Client: The target is an adhesin from Neisseria.

Target sequence: MMKKFLYMFLLFIPLSAYSGTYRVNKTGLLLQTKHLKNGNIQFDIYNSRNSGKNSLVQGVAKLKSGDLEINTDEETGLGYDVDEYIHDKNQCFISIRLDVEKGKKGSLKTSCPKQNELRHLNLPILKIK

Starting minibinder: SIREQVLSYIEALVEMIRESKKLTEEEKARKIARLAKIKNVFLRTGDAAKAIAHATIIERTIN

Folding the sequences together gives this model.
Amino acid sequence: MMKKFLYMFLLFIPLSAYSGTYRVNKTGLLLQTKHLKNGNIQFDIYNSRNSGKNSLVQGVAKLKSGDLEINTDEETGLGYDVDEYIHDKNQCFISIRLDVEKGKKGSLKTSCPKQNELRHLNLPILKIK
Amino acid sequence: SIREQVLSYIEALVEMIRESKKLTEEEKARKIARLAKIKNVFLRTGDAAKAIAHATIIERTIN
């Protein structure tokens, strides 16, 4: 009488957190992001032209909660709503802003004096994948 | 009052989203949640210009 146990445990298909690869405008740099369950993002900034993938900076950027930000689309001149993610470690400040609607665009701001390619950026990003 | 006008505008956008035949249920939920955040920030700060700026951006995405 005790033999009809259902054991369907492996039907979970957790969709991975949304990820994106962005070109940093006017540079050879790529930004890869992965949304984490806690609302932060894991990120990796690297040069696309190397013989191998070498991260310039990688880590976690924390969602700046409690406020609202607008970026301007440089092609249309129209404002778009963004979430902002901050990484500030090891004398390297990074702000990643991502379009909240579709995540296709945003901006990358850096102030990392010990990283030549990231010393002072404030550039649009565009999703390529 | 300006406060009442901003809140009424946000509520009108929520209704427009709910009645949309073009948006998926996921898109509706996201936009309504974003409007709720805009409302909450406005109620905390009193910044009507910011609330309207964000709400008009969302309004553009409904159609």
């Amino acid at each position: 009488m005790m033999k009809k146990f259902l054991y369907m445990f492996l039907l979970f298909i957790p969709l991975s957190a949304y990820s994106g690869t962005y070109r940093v405008n006017k540079t050879g740099l790529l930004l890869q992001t992965k949304h984490l369950k806690n609302g932060n993002i894991q990120f990796d900034i690297y040069n696309s032209r190397n013989s191998g993938k070498n991260s310039l900076v990688q880590g976690v950027a924390k969602l700046k909660s409690g406020d609202l930000e607008i970026n301007t689309d440089e092609e249309t001149g129209l404002g778009y709503d963004v979430d902002e993610y901050i990484h500030d470690k090891n004398q390297c400040f990074i702000s990643i802003r991502l379009d909240v609607e579709k995540g296709k665009k945003g901006s990358l701001k850096t102030s990392c004096p010990k990283q030549n390619e990231l010393r002072h950026l404030n550039l649009p990003i565009l999703k390529i994948k | 009052s300006i406060r009442e006008q901003v809140l009424s505008y946000i509520e009108a956008l929520v209704e427009m989203i709910r009645e949309s035949k073009k948006l998926t249920e996921e898109e509706k939920a996201r936009k309504i949640a974003r409007l709720a955040k805009i409302k909450n920030v406005f109620l905390r700060t009193g910044d009507a210009a910011k609330a309207i700026a964000h709400a008009t951006i969302i309004e553009r995405t409904i159609n």

Consultant: Every structure and outcome here is a computed prediction, with no laboratory measurement behind it.

Client: The first design makes the binder edits p.Glu26Met, p.Lys31Met, p.Arg34Gln and p.Arg60Met. What happens?

Consultant: On binder helix 2, Glu26 has no stable contact, Lys31 forms a salt bridge with target Glu101, and Arg34 bridges to target Asp81 and Asp83. On helix 3, Arg60 rests against target Leu78 and hydrogen-bonds to the target's Gly79 backbone. Predicted binding is greatly reduced, and no reliable binding arrangement emerges. Removing positive charges that face an acidic surface is a plausible cause.

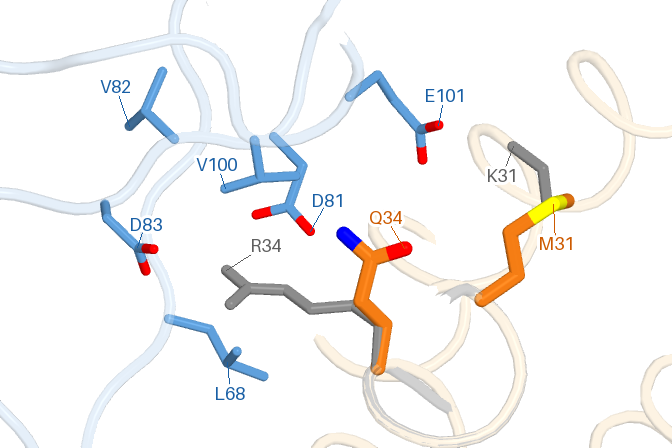
Edits p.Arg34Gln and p.Lys31Met are overlaid on the starting pose near target Asp81, Asp83 and Glu101, with old side chains gray, new ones orange and target residues blue. The close-ups each come from a single predicted structure, whose polar contacts are dashed; the text follows the consensus of the predictions, so the two can differ.

Client: What about p.Arg30Val, p.Lys31Val, p.Val41Phe and p.His54Asp?

Consultant: Binder Arg30 grazes target Glu101, the partner of binder Lys31. Binder Val41 touches target Leu68, while His54 on helix 3 lies against target Leu68, Glu69 and Ile70 and hydrogen-bonds to target Asp81. These edits are expected to reduce affinity sharply. The binder cannot be placed confidently; the new aspartate may repel target Asp81, though no edit is isolated.

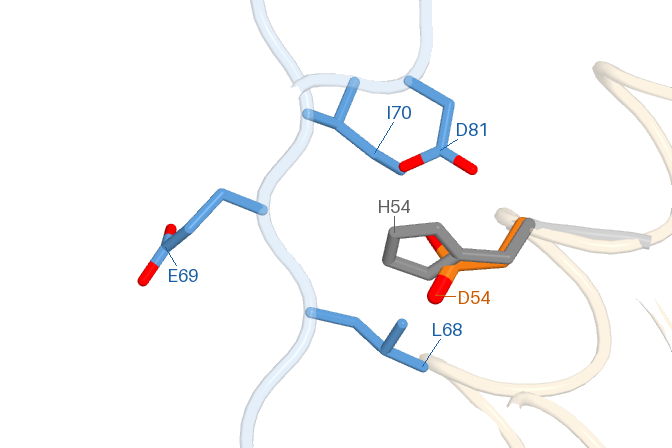
Edit p.His54Asp is overlaid on the parent pose beside target Leu68, Glu69, Ile70 and Asp81.

Client: And just p.Arg30Tyr with p.Lys31Asn?

Consultant: Both original residues reach target Glu101, the arginine only marginally. The pair is predicted to be strongly deleterious, leaving no dependable pose. Every design replacing binder Lys31 so far fares badly, which suggests that its salt bridge matters.

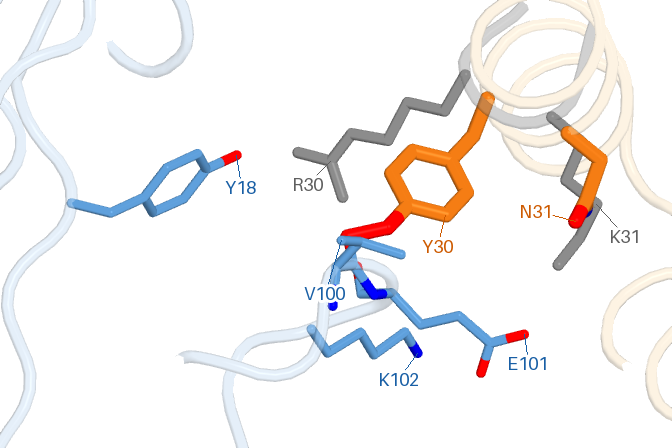
Edits p.Arg30Tyr and p.Lys31Asn appear with target Val100, Glu101 and Lys102.

Client: How do p.Glu26Gln, p.Arg44Asp, p.Ala53Gln and p.Arg60Lys fare?

Consultant: In the binder, Glu26 has no steady partner, Arg44 hydrogen-bonds to the target's Gly66 backbone, Ala53 brushes target Ile70, and Arg60 holds target Leu78 and Gly79. Predicted binding is reduced. Binder Asp44 and Lys60 lose those contacts. That apparently outweighs new packing by binder Gln53 on target Ile70 and binder Lys50 on target Leu68, plus a salt bridge from binder Lys37 to target Asp83.

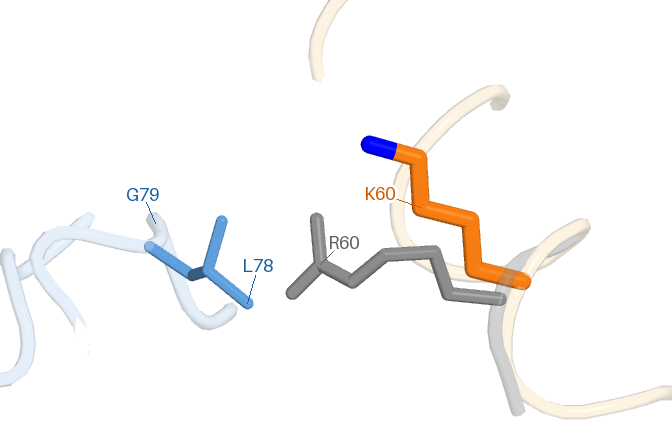
Edit p.Arg60Lys is shown beside target Leu78 and Gly79.

Client: What do p.Lys39Glu and p.Lys50Asn do?

Consultant: Binder Lys39 has no lasting contact, whereas Lys50 on helix 3 pairs with target Asp67. The design is expected to reduce affinity. Binder Asn50 only skims target Leu68, so the lost salt bridge may be responsible, as may the binder's more negative charge.

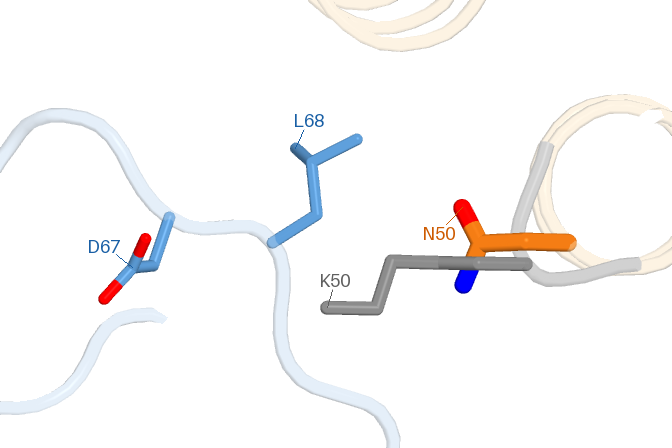
Edit p.Lys50Asn is shown with target Asp67 and Leu68.

Client: Next are p.Arg30Val, p.Lys37Tyr, p.Val41Thr and p.Lys50Val.

Consultant: Binder Lys37 and Val41 both lean on target Leu68, binder Arg30 grazes target Glu101, and binder Lys50 bridges to target Asp67. Predicted binding falls steeply. Without a trustworthy pose the new contacts are unknown, but losing three positive charges probably suits this acidic site poorly.

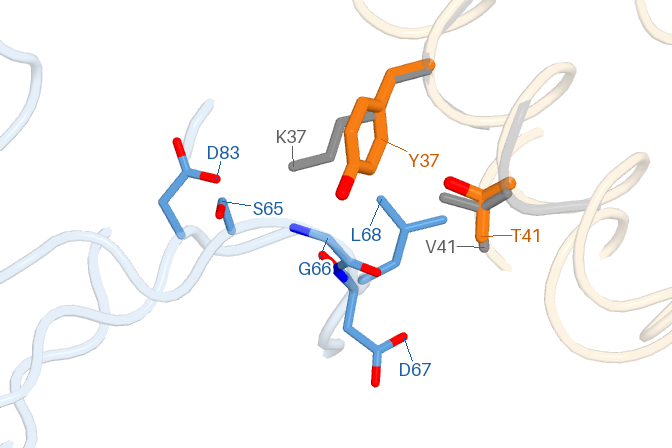
Edits p.Lys37Tyr and p.Val41Thr are overlaid on the parent pose near target Asp67, Leu68 and Asp83.

Client: And p.Glu26Ile, p.Arg30Met, p.Val41Met and p.Thr61His?

Consultant: Binder Glu26 lacks a stable contact, Val41 meets target Leu68, and binder Thr61 and, faintly, Arg30 touch target Glu101. This set is predicted to be deleterious. Binder His61 keeps its partner, Met30 skims target Val100 and Glu101, and binder Ile57 gains target Asp81. However, binder Met41 makes no steady contact and Arg44 loses its hydrogen bond, suggesting that this end of helix 2 sits less well.

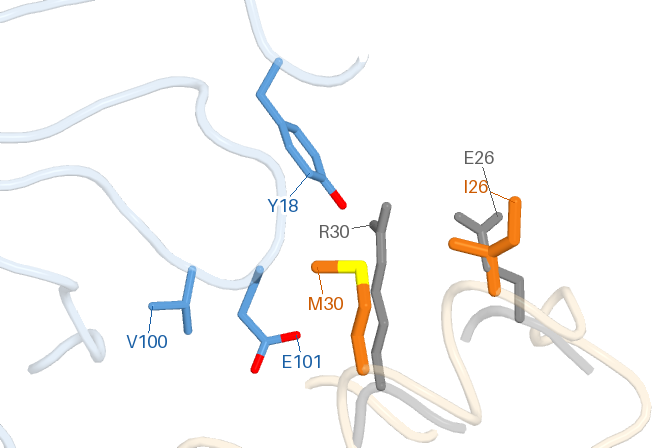
Edits p.Arg30Met and p.Glu26Ile appear with target Tyr18, Val100 and Glu101.

Client: What of p.Lys50Arg, p.Ala53Gln, p.His54Phe and p.Arg60Tyr?

Consultant: All lie on helix 3, whose original residues here touch target Asp67 through Ile70, Leu78, Gly79 and Asp81. Expected affinity is much reduced, with no convincing placement. Phenylalanine cannot reproduce histidine's hydrogen bond to target Asp81, which is one possible reason among several.

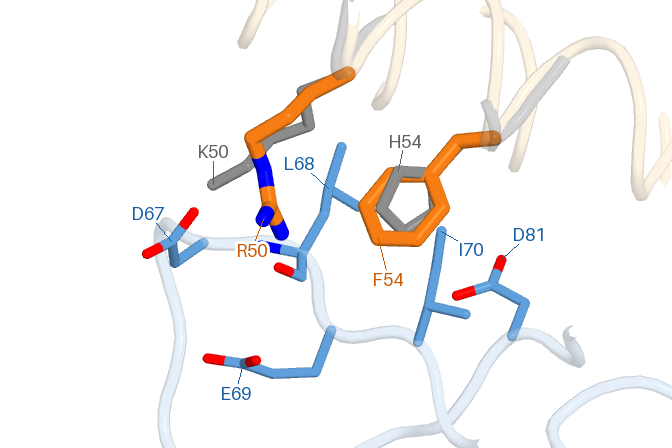
Edits p.Lys50Arg and p.His54Phe are overlaid on the parent pose near target Asp67, Ile70 and Asp81.

Client: How about p.Lys37Val, p.Val41Trp, p.His54Tyr and p.Ile58Arg?

Consultant: Binder Lys37, Val41 and His54 share target Leu68, while binder Ile58 has no regular partner. The combination is predicted to be highly deleterious. The pose is uncertain, so I can only infer that the larger rings may crowd the surface around that leucine.

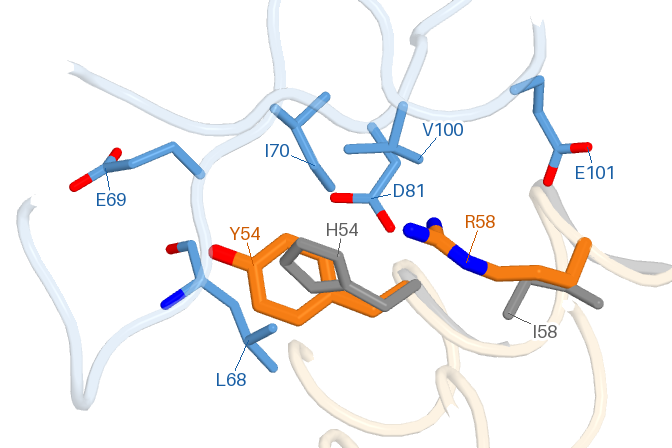
Edits p.His54Tyr and p.Ile58Arg are overlaid on the parent pose near target Leu68, Asp81 and Glu101.

Client: What about p.Ile38Val, p.Val41Lys, p.Lys50Asn and p.Thr61Ser?

Consultant: Binder Ile38 and Val41 contact target Leu68, binder Lys50 pairs with target Asp67, and binder Thr61 touches target Glu101. Predicted binding is greatly improved, and this becomes the parent sequence.

The binder shifts. Its Lys41 lies against target Asp67, its Val38 disengages, and its Asn50 and Ser61 just brush target Ile70 and Glu101, respectively. Binder Arg34 gains packing against target Leu68 and Asp81 and trades its bridge with target Asp83 for one with Glu101. Binder Lys37 leaves target Leu68, and binder Arg44 loses its backbone hydrogen bond. A lysine beside the target's aspartate may favor this new seating, although the four edits share the credit.

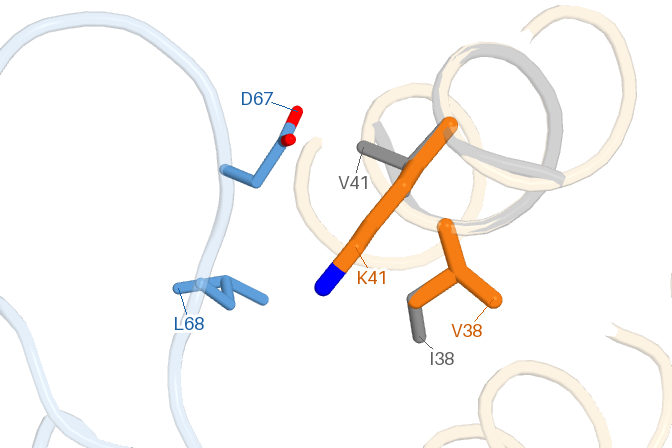
Edits p.Val41Lys and p.Ile38Val appear near target Asp67 and Leu68, with the old binder overlaid on the new pose.

Client: From that parent, what do p.Glu25Leu, p.Arg34Tyr, p.Lys41Glu and p.Asn50Arg do?

Consultant: Binder Arg34 bridges target Asp81 and Glu101 while touching target Leu68 and Val100. Binder Lys41 meets target Asp67, binder Asn50 grazes target Ile70, and binder Glu25 has no steady partner. The edits are expected to reduce affinity severely, and no reliable pose remains. Tyrosine cannot form those salt bridges, and glutamate would probably repel target Asp67.

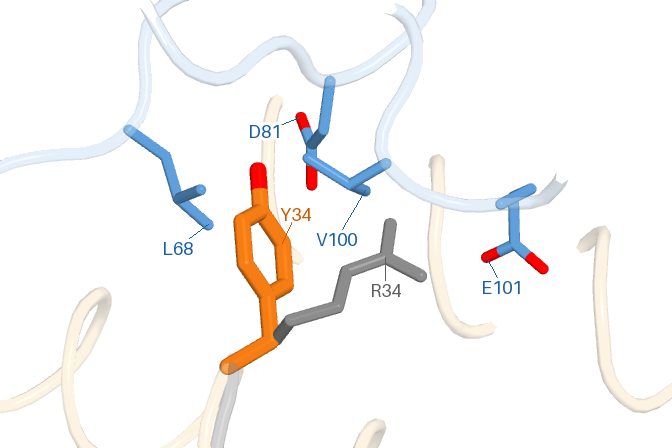
Edit p.Arg34Tyr is overlaid on the parent pose among target Leu68, Asp81, Val100 and Glu101.

Client: And p.Ile17Val with p.Lys41Val?

Consultant: Ile17 on binder helix 1 makes no stable contact, while Lys41 touches target Asp67. Predicted binding is greatly reduced. Binder Val41 returns to target Leu68. Binder Arg34 swings back to target Asp83 and bonds to the target's Val82 backbone, giving up the Glu101 bridge and its packing against target Leu68 and Asp81. This reversal supports the idea that the lysine maintains the shifted pose.

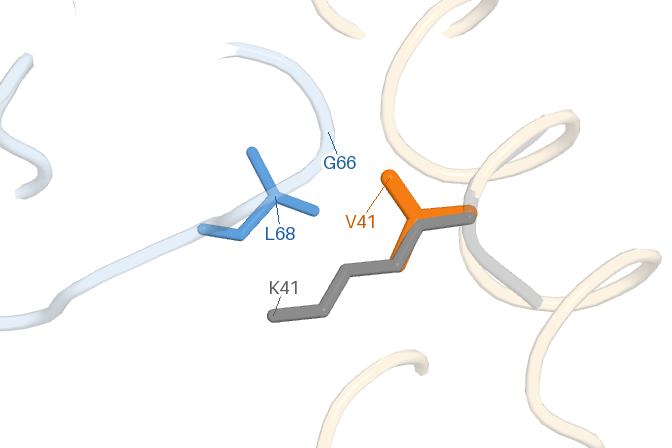
Edit p.Lys41Val appears near target Gly66 and Leu68, with the old binder overlaid on the new pose.

Client: What happens with p.Arg3Lys, p.Lys39Glu, p.Lys41Val and p.Ser61Thr?

Consultant: Binder Arg3 and Lys39 lack steady contacts, Lys41 meets target Asp67, and binder Ser61 skims target Glu101. The design is predicted to be strongly deleterious. It has no dependable placement, and losing binder Lys41 is again a likely contributor.

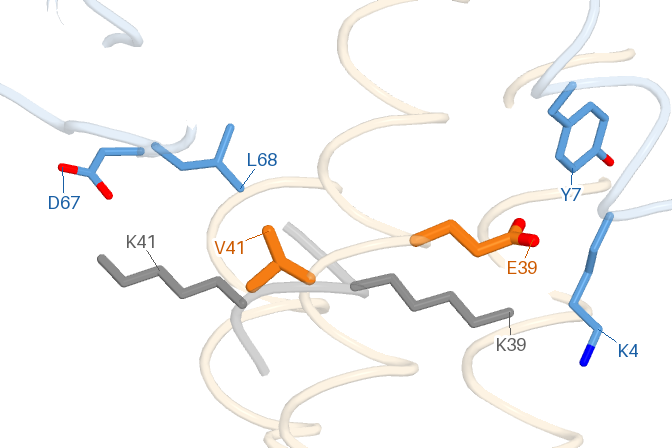
Edits p.Lys41Val and p.Lys39Glu appear with target Lys4, Tyr7, Asp67 and Leu68.

Client: How do p.Ala29Ile and p.Arg60Leu fare?

Consultant: Binder Ala29 has no regular partner, while Arg60 contacts target Leu78 and the Gly79 backbone. The pair is predicted to be about neutral, so the parent sequence stays. Neither new residue holds a contact, which suggests that this arginine's interactions are dispensable in the current pose.

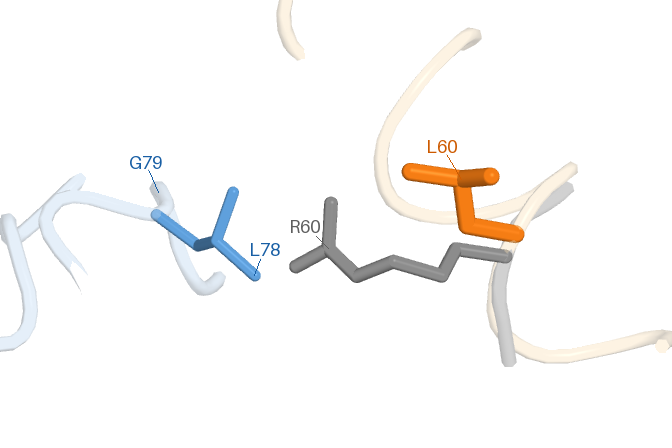
Edit p.Arg60Leu is shown beside target Leu78 and Gly79.

Client: What about p.Lys41Asn and p.Ser61Ile?

Consultant: The lysine rests on target Asp67, and the serine lightly touches target Glu101. Expected affinity is sharply reduced. Binder Asn41 and Val38 settle against target Leu68, and binder Ile61 against target Glu101. Binder Arg34 again moves to target Val82 and Asp83, losing its packing against target Leu68, Asp81 and Val100. Polarity alone seems insufficient at position 41; lysine's charge or reach probably matters.

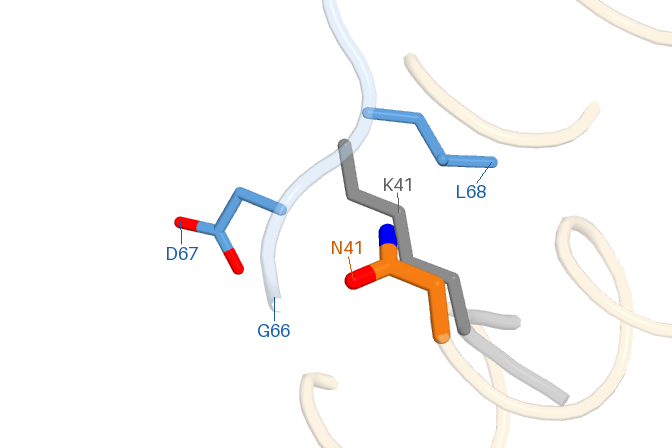
Edit p.Lys41Asn is shown with target Gly66, Asp67 and Leu68.

Client: And p.Lys41Ala, p.Arg44Asp, p.His54Tyr and p.Ile57Tyr?

Consultant: Binder Lys41 and Arg44 both engage target Asp67, the arginine through a salt bridge. Binder His54 covers target Leu68 through Ile70 and bonds to Asp81, and binder Ile57 lies across target Ile70, Gly79, Tyr80 and Asp81. Predicted binding drops heavily, with no credible pose. Charge repulsion and crowding by the tyrosines could both contribute.

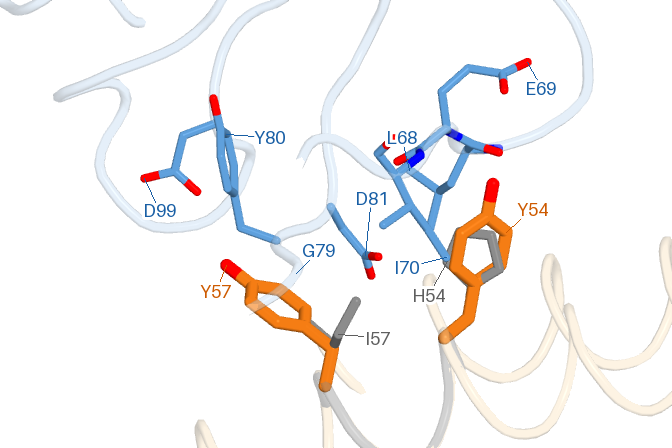
Edits p.His54Tyr and p.Ile57Tyr are overlaid on the parent pose near target Ile70, Gly79, Tyr80 and Asp81.

Client: What do p.Tyr9Arg and p.Arg18Lys do?

Consultant: Both positions sit on binder helix 1, without stable target contacts. The pair is expected to enhance affinity and is carried forward. Neither new residue steadily touches the target, so their contacts do not explain the gain. Extra positive charge might help at a distance.

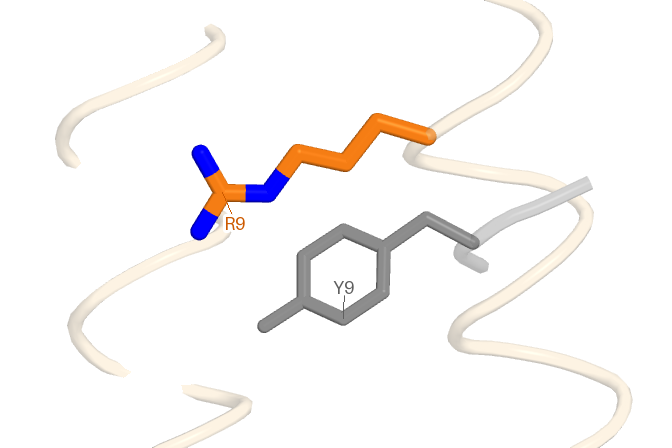
Edit p.Tyr9Arg is shown with no target residue near enough to draw.

Client: Which design is best overall?

Consultant: That last one, whose predicted binding is greatly improved over the start, with a confidently modelled interface. It carries p.Tyr9Arg, p.Arg18Lys, p.Ile38Val, p.Val41Lys, p.Lys50Asn and p.Thr61Ser.

Final sequence: SIREQVLSRIEALVEMIKESKKLTEEEKARKIARLAKVKNKFLRTGDAANAIAHATIIERSIN

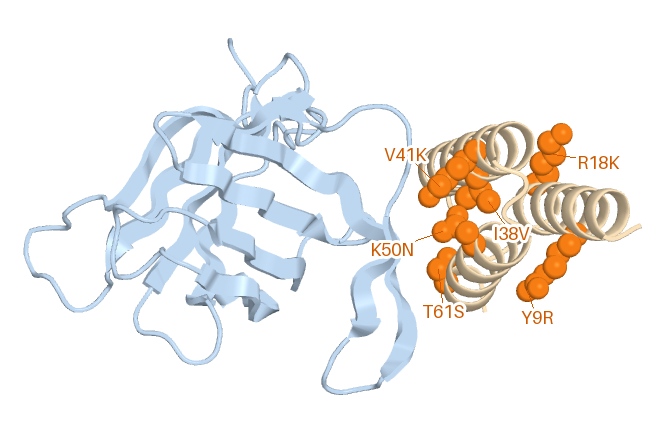
The final complex shows the target in pale blue and the binder in pale orange, with side chains that differ from the start as orange spheres.

Client: So what does this target want from a binder?

Consultant: The predictions favor long, positive side chains along helix 2: binder Lys31 for target Glu101, binder Arg34 between target Asp81 and Glu101, and binder Lys41 and Arg44 at target Asp67. The case for Lys41 is strongest, though no edit is tested alone.

On helix 3, they favor binder His54, which combines packing with a hydrogen bond to target Asp81, and the aliphatic binder Ile57 against the target's strands. The small binder Ser61 ends up hydrogen-bonded to target Glu101, while binder position 60 appears to tolerate leucine.

They disfavor neutral replacements at binder positions 31, 34 and 41, acidic residues facing target Asp67 or Asp81, and larger aromatic rings at binder positions 54 and 57.